Biochemist: The target is a pimeloyl-ACP methyl ester carboxylesterase from Actinomycetes, and the binder is a 73-residue minibinder.

Target sequence: MSATPERSLATATDGTEVRGYDEGRGPVVVVIGPGLDDGRRTARLAGCLTPRFRVIRLHRRQYRNDLKRANPAPCAVAQEAGDVLAVVAALGGPVVVYGHSSGAVVALEALAASPSSFTGAVVFEPPSVTGTPLSGENGEILGRARAAVAAGRPGTAMALVFRHTVGLPSWQAWPAAALTAMIPRYRALVPCQLDDLEAIDALGVRLDAYERIHVRTVLLGGDRSPSHLAERLDALARVMPEAERVVMPGYDHGADLKSPKTVARVIEDLAGQPSHGA

Starting binder: PKDILDMDFEKNYSLEEMREMTPELLAEYLMSKVMSANPGSGEDKENIFKLFRQIFPLLPEEVRQLFRDEFVN

Predicted structure:
């Protein structure tokens, strides 16, 4: 495991400390991790990038249990996007951003809010709402998941998320959920995962806003991922003016763990290309 | 492997190797196999449940009991 300690990266406008990891030297890449991540998930990808880049890995506000012990409310996607922008400002100018899954939703909102803060983006399979909310038309999936947590059944909550939000069959969803719930570190993040889901649904459909993202963006997916993720990437590709749709053959939503070098190469290729006029 | 950075998620670790893993690392390994399984493959389904049966006894008793309390009763 990396010996790099977590540190303060910036102060958000509400006074909240934005925390994460600052590793390597060179052009800056800001990395925004997926759900159920407190910094561990992104370390392998960062290790592939640090020989050539300064890599800033966020410990996302949404997954900060220290903050939630003090104030147990979900944060909005816009607040996390503001955290990203505070980090970019502290670094002194535009960066490449990478986001994965819910972290990709945060990246898209940061790009929409301040395109000039970024020289390029890689957005790996955001569960962006394109119609029906992730938790169902009336939030029923989230409601059931929160009831399960309140009943002391975080594994049941995660099974609902894997089945109905990710789109896995029951035989696959239940083992994944059990594993998440049985390991104390991941079990502790289950309420945060539900907050993350709620925040994405509350954000809603943002396709009109993303028409204005004049930043070169790679919309990245695996061809083994649940099909709704490819459909969401296709919807983004139709509206984002400088997007390139890239598919990783043979990979899925976990490509960053299975082949961090494959994901890193996409980021390196994007970062090595000059910006172009709109 | 000693932690997630040392793990090869494409490798099929032996039972002896799995006995050397922490519970968290075993969970990460099994999770990677579960999440990479083909939803339409009966063979992958069987392999996942076989692997789960191999790993479950290696977990601490309090963790195993949490599973039984939530999913088996």
């Amino acid at each position: 495991m990396s010996a790099t300690p977590e540190r303060s990266l910036a102060t958000a406008t509400d006074g909240t400390e934005v925390r994460g990891y600052d590793e390597g030297r060179g052009p800056v890449v800001v990395v925004i991790g997926p759900g159920l991540d407190d910094g561990r998930r992104t370390a392998r990808l960062a290790g592939c990038l640090t020989p050539r880049f300064r890599v800033i890995r966020l410990h996302r506000r949404q997954y900060r249990n220290d903050l939630k012990r003090a104030n147990p409310a979900p944060c909005a996607v816009a607040q996390e996007a503001g955290d990203v922008l505070a980090v970019v400002a502290a670094l002194g100018g535009p960066v490449v951003v990478y986001g994965h899954s819910s972290g990709a939703v945060v990246a898209l909102e940061a790009l929409a809010a301040s395109p000039s803060s970024f020289t390029g983006a890689v957005v790996f399979e955001p569960p962006s709402v394109t119609g029906t909310p992730l938790s169902g038309e009336n939030g029923e999936i989230l409601g059931r998941a929160r009831a399960a947590v309140a009943a002391g059944r975080p594994g049941t909550a995660m099974a609902l998320v894997f089945r109905h939000t990710v789109g896995l069959p029951s035989w696959q969803a239940w083992p994944a959920a059990a594993l998440t719930a049985m390991i104390p570190r991941y079990r502790a993040l289950v309420p945060c995962q539900l907050d993350d889901l709620e925040a994405i649904d509350a954000l809603g459909v943002r396709l009109d806003a993303y028409e204005r993202i004049h930043v070169r963006t790679v919309l990245l997916g695996g061809d083994r991922s649940p099909s709704h993720l490819a459909e969401r990437l296709d919807a983004l590709a139709r509206v984002m003016p400088e997007a390139e749709r890239v598919v990783m053959p043979g990979y899925d939503h976990g490509a960053d763990l299975k082949s961090p070098k494959t994901v890193a190469r996409v980021i390196e290729d994007l970062a090595g290309q000059p910006s172009h006029g709109a | 492997p000693k932690d997630i950075l040392d793990m090869d998620f494409e490798k099929n670790y032996s039972l002896e190797e799995m006995r050397e893993m922490t519970p968290e690392l075993l969970a990460e390994y099994l999770m990677s196999k579960v999440m990479s399984a083909n939803p339409g493959s009966g063979e992958d389904k069987e392999n996942i449940f076989k692997l789960f049966r191999q790993i479950f006894p290696l977990l601490p008793e309090e963790v195993r009991q949490l599973f039984r309390d939530e999913f088996v009763n």

Where does the binder sit?

Structural biologist: It covers a largely nonpolar, helical stretch of the target from W171 to R187, while its N-terminal loop reaches the target's R44, L257 and K258. Every structure and binding effect discussed here is computed, not measured.

Biochemist: Call the best design so far the template. What happens with F to D at position 49 and F to L at position 67?

Structural biologist: F49, in the binder's third helix, touches the target's W171 and P175; F67, in the fourth, touches A178 and M182. The pair is predicted to be tolerated, and the template stays. D49 has no steady target contact, while L67 keeps both partners. New contacts elsewhere, including a salt bridge from binder E28 to target R41, may offset the loss.

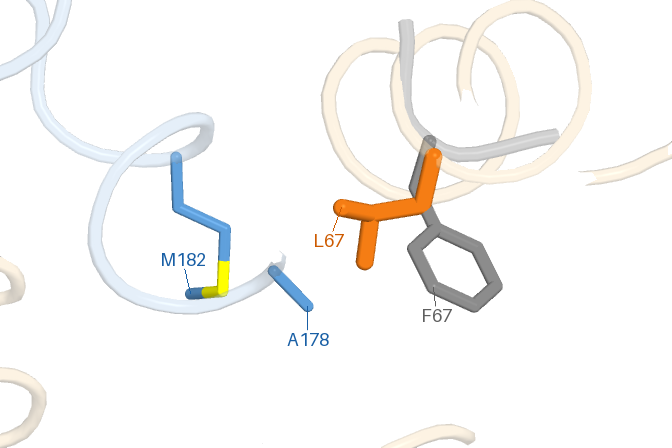
F to L at position 67 beside A178 and M182, with the old side chain gray, the new one orange and target residues blue. These views use one predicted model apiece and draw its polar contacts as dashes; some don't hold up in repeat predictions, and the text doesn't count them.

Biochemist: And F to G at position 56?

Structural biologist: F56, in the third helix, rests against the target's M182. Predicted binding is about the same without it, so the template is unchanged. Glycine makes no lasting contact, but binder L59 now meets M182, perhaps covering for the missing ring.

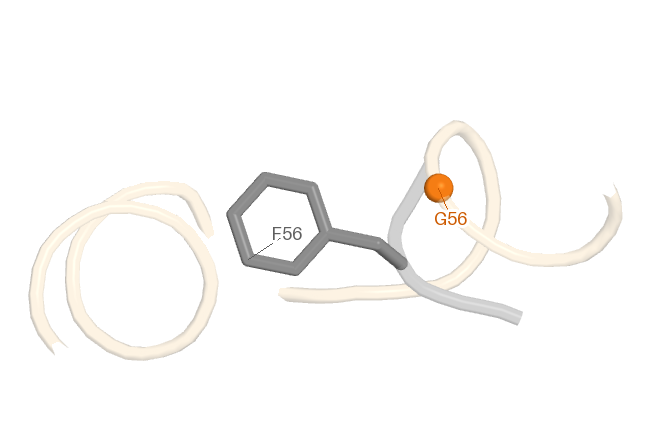
F to G at position 56, with the old binder laid onto the new pose and no target residue close enough to draw.

Biochemist: What about K to I at position 45?

Structural biologist: K45, also in the third helix, lies against the target's W171. This replacement is expected to reduce affinity and is dropped. Isoleucine loses that contact, and the binder's A37 and P39 lose backbone hydrogen bonds to target Q172 and W171. A short, branched side chain probably cannot reach along the tryptophan ring as lysine does.

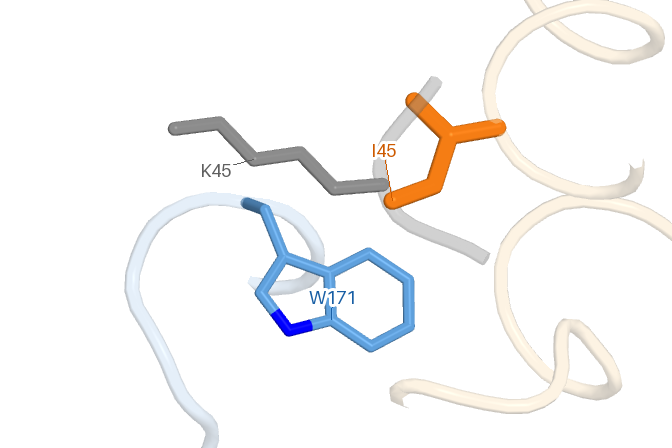
K to I at position 45, with the target's W171.

Biochemist: How does A to F at position 27 fare alongside F to Y at position 67?

Structural biologist: A27, in the second helix, touches only the target's I183, and F67 lies on A178 and M182. Together the replacements are predicted to stabilize the complex, and both enter the template. F27 spreads across the target's L179, T180, I183 and Y186, while Y67 keeps the same partners. Filling space that alanine left open is a plausible reason, though neither replacement is tried alone.

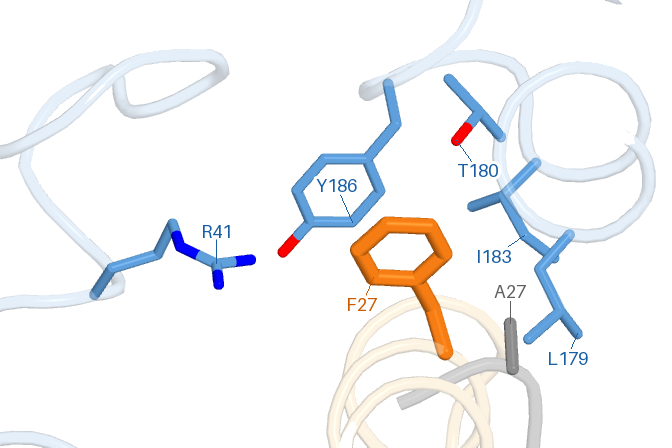
A to F at position 27, with the target's R41, L179, T180, I183 and Y186.

Biochemist: In the N-terminal loop, what about I to L at position 4 with E to R at position 10?

Structural biologist: I4 touches the target's R44 and L257, with a backbone hydrogen bond to R44; E10 only grazes S259. Predicted binding is weaker, so neither is kept. L4 retains the hydrogen bond but trades L257 for R41, and binder E28 loses its salt bridge to R41. R10 brushes the target's K258, where another positive charge may be unwelcome. The two effects cannot be separated here.

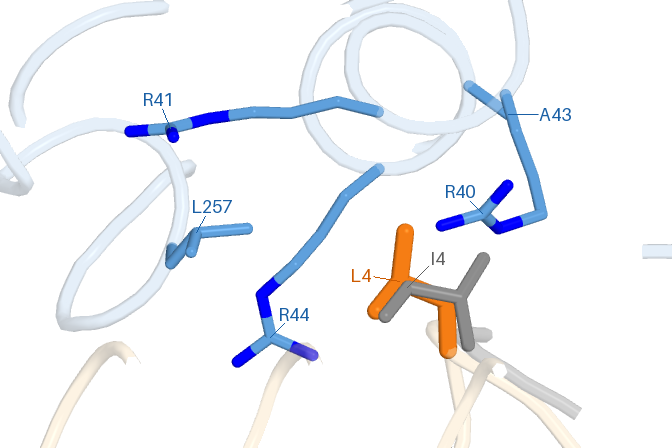
I to L at position 4, with the target's R40, R41, A43, R44 and L257.

Biochemist: Suppose we take K to R at position 45?

Structural biologist: The lysine's partner is still the target's W171. No real change in affinity is expected, and lysine stays. Arginine keeps the contact that isoleucine lost, suggesting that a long, positively charged side chain suits this aromatic ring.

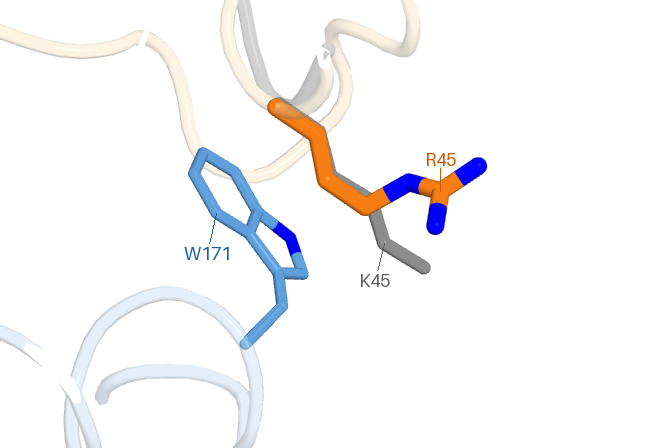
K to R at position 45, with the target's W171.

Biochemist: And V to Q at position 63?

Structural biologist: V63, in the fourth helix, touches the target's M182. The replacement is expected to enhance affinity and joins the template. Glutamine also touches M182, and binder L66 gains contact with target R187. A longer, polar side chain may suit this spot, but the contacts do not clearly explain the gain.

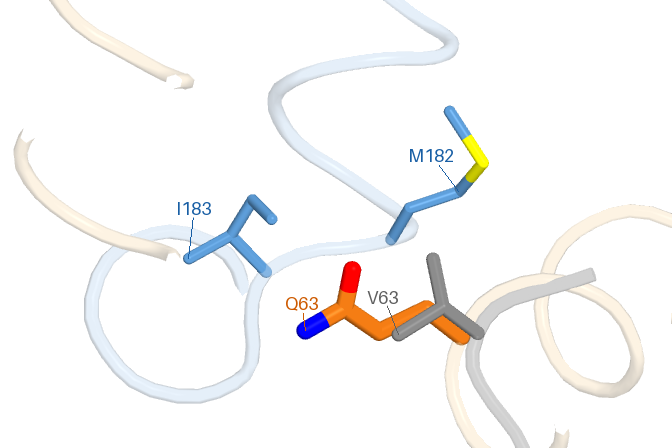
V to Q at position 63, with the target's M182 and I183.

Biochemist: What does L to T at position 5 do?

Structural biologist: L5, in the N-terminal loop, sits against the target's A43 and R44. Threonine is predicted to be tolerated, without displacing the template. It keeps both contacts, although binder S36 loses a hydrogen bond to target D252. Leucine's bulk seems unnecessary here.

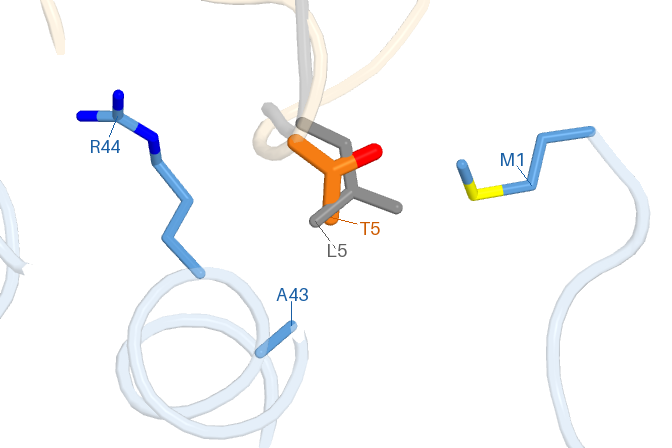
L to T at position 5, with the target's M1, A43 and R44.

Biochemist: How about I to V at position 4 with M to R at position 31?

Structural biologist: I4 contacts the target's R44 and L257, and M31, in the second helix, lies on A176 and L179. This variant is predicted to be damaging and is set aside. V4 keeps only the backbone hydrogen bond to R44. R31 loses methionine's nonpolar contacts and brings a positive charge near the target's R41. Repulsion is a likely contributor, but the shortened side chain at position 4 may matter too.

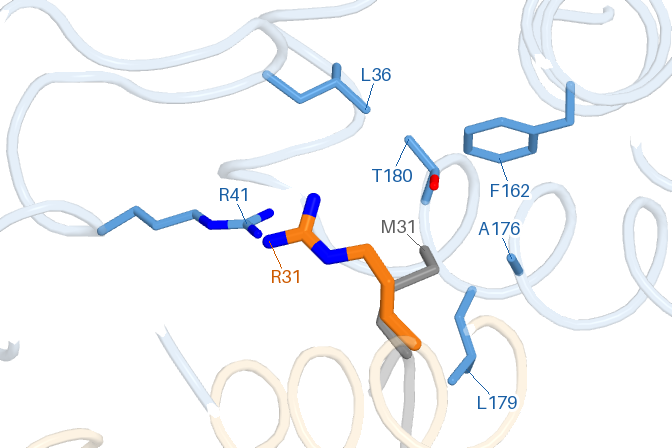
M to R at position 31, with target residues including R41, F162, A176 and L179.

Biochemist: And S to A at position 36 with F to Y at position 52?

Structural biologist: S36, in the second helix, hydrogen-bonds to the target's D252 and K258; F52, in the third, touches P175 and L179. Predicted binding hardly changes, so the template stands. Alanine gives up those hydrogen bonds, while Y52 adds contacts with the target's W174, A178 and M182. A loss and a gain may cancel, or neither may matter much.

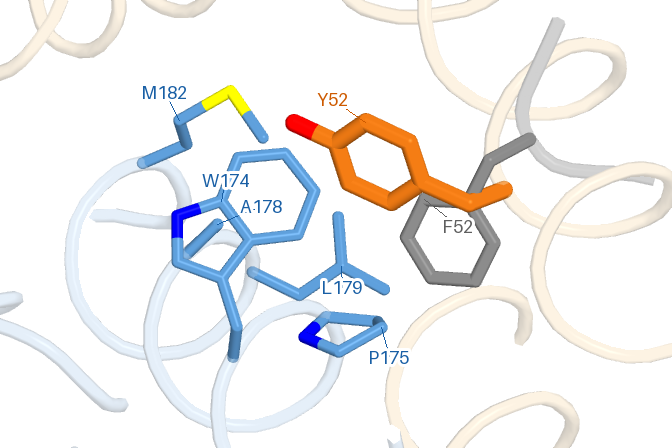
F to Y at position 52, with the target's W174, P175, A178, L179 and M182.

Biochemist: What comes of L to F at position 30?

Structural biologist: L30, in the second helix, touches the target's L179. Phenylalanine is predicted to be advantageous and is carried forward. Its ring covers P175 and A176 as well as L179, while the binder's M31 and V34 give up some contact with those residues. One broad ring probably fits this nonpolar patch better than the smaller side chains did.

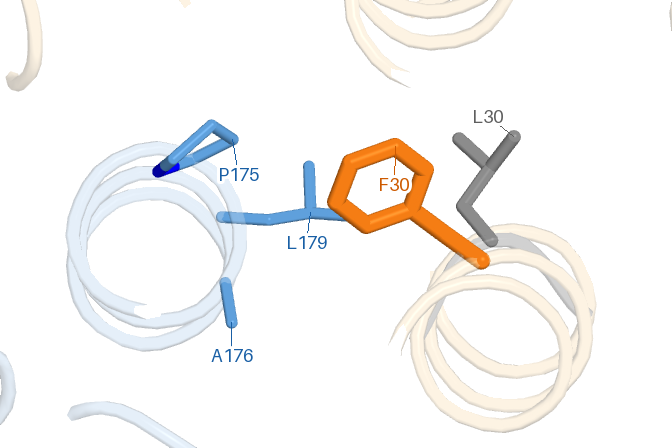
L to F at position 30, with the target's P175, A176 and L179.

Biochemist: What about I to L at position 4 with F to Y at position 27?

Structural biologist: In this template, I4 touches the target's R40 and L257, and F27 spans L179, T180, I183 and Y186. Affinity is expected to stay about level, and neither replacement is adopted. Both keep their partners, L4 adding a backbone hydrogen bond to R44 and Y27 a hydrogen bond to T180. Such bonds may gain little if they merely replace bonds to water. Leucine at position 4 is apparently not harmful in every setting.

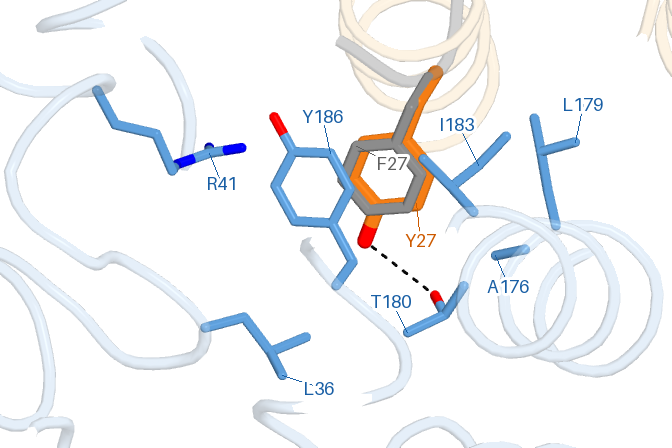
F to Y at position 27, with target residues including L179, T180, I183 and Y186.

Biochemist: And F to Q at position 30 with Q to M at position 63?

Structural biologist: F30 covers the target's P175, A176 and L179, while Q63 touches M182 and P184. The pair is predicted to destabilize the complex and is not kept. Q30 reaches only L179, and binder E28 loses its salt bridge to target R41. M63 keeps its partners and adds I183. Losing the ring is the likelier cause, given the earlier result at position 30, though methionine's share is unknown.

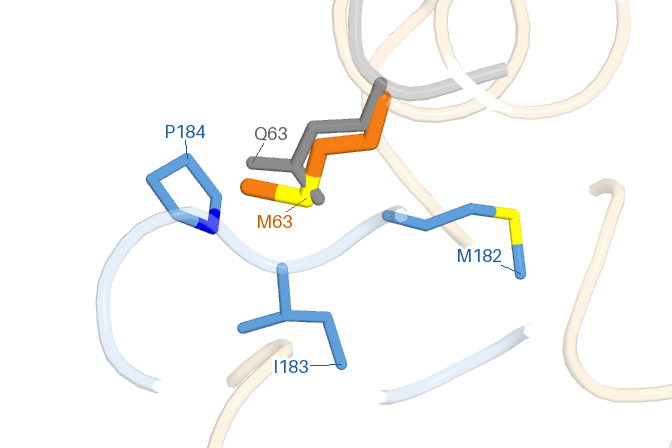
Q to M at position 63, with the target's M182, I183 and P184.

Biochemist: What about Y to K at position 67?

Structural biologist: Y67 lies against the target's A178 and M182. With lysine, predicted binding is weaker, so tyrosine stays. K67 touches M182 alone, and binder F71 loses contact with target G155. Phenylalanine, leucine and tyrosine all reach A178, so this patch probably prefers an uncharged, largely hydrophobic side chain.

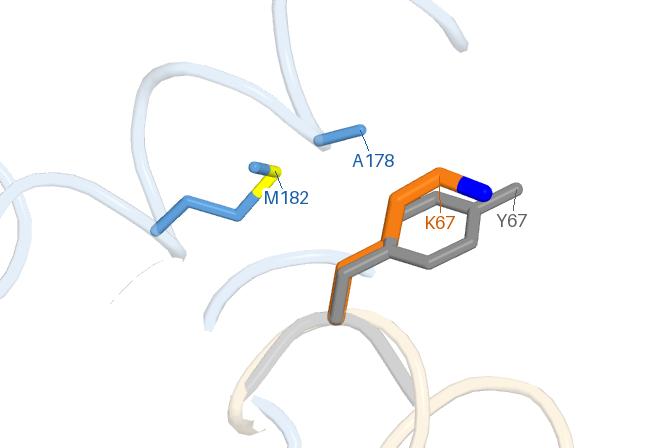
Y to K at position 67, with the target's A178 and M182.

Biochemist: Which design comes out best overall?

Structural biologist: The one with A to F at position 27, L to F at position 30, V to Q at position 63 and F to Y at position 67. Its predicted binding is far stronger than the starting binder's, and its interface is modelled with confidence.

Final binder: PKDILDMDFEKNYSLEEMREMTPELLFEYFMSKVMSANPGSGEDKENIFKLFRQIFPLLPEEQRQLYRDEFVN

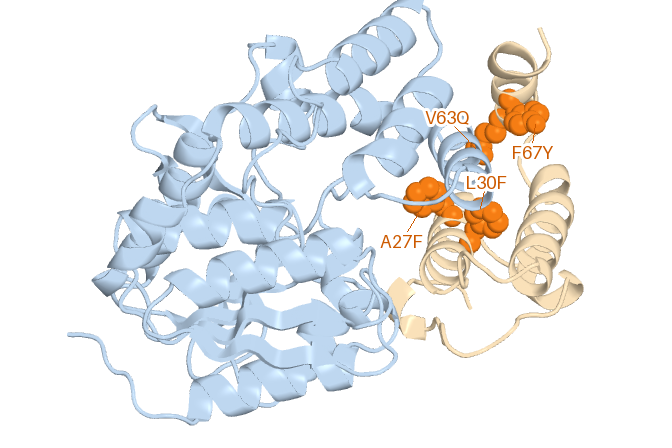
The final complex, with the target pale blue, the binder pale orange and side chains that differ from the start as orange spheres.

Biochemist: So what does this target want from a binder?

Structural biologist: The predictions favor broad nonpolar coverage of the target from P175 to Y186. That means phenylalanine at binder position 30, an aromatic ring at 27, and tyrosine or another largely hydrophobic residue at 67. They also favor glutamine over valine at 63, and lysine or arginine at 45 against the target's W171. Binder E28 pairs with target R41 and binder E70 hydrogen-bonds to target G155 and T156, though neither is varied. Binder positions 5 and 56 look forgiving, as do 36 and 49 within their pairs.

The predictions argue against isoleucine at 45 and lysine at 67. Less certainly, because they come from paired replacements, they also disfavor glutamine at 30 and arginine at 10 or 31, near the target's own positive charges.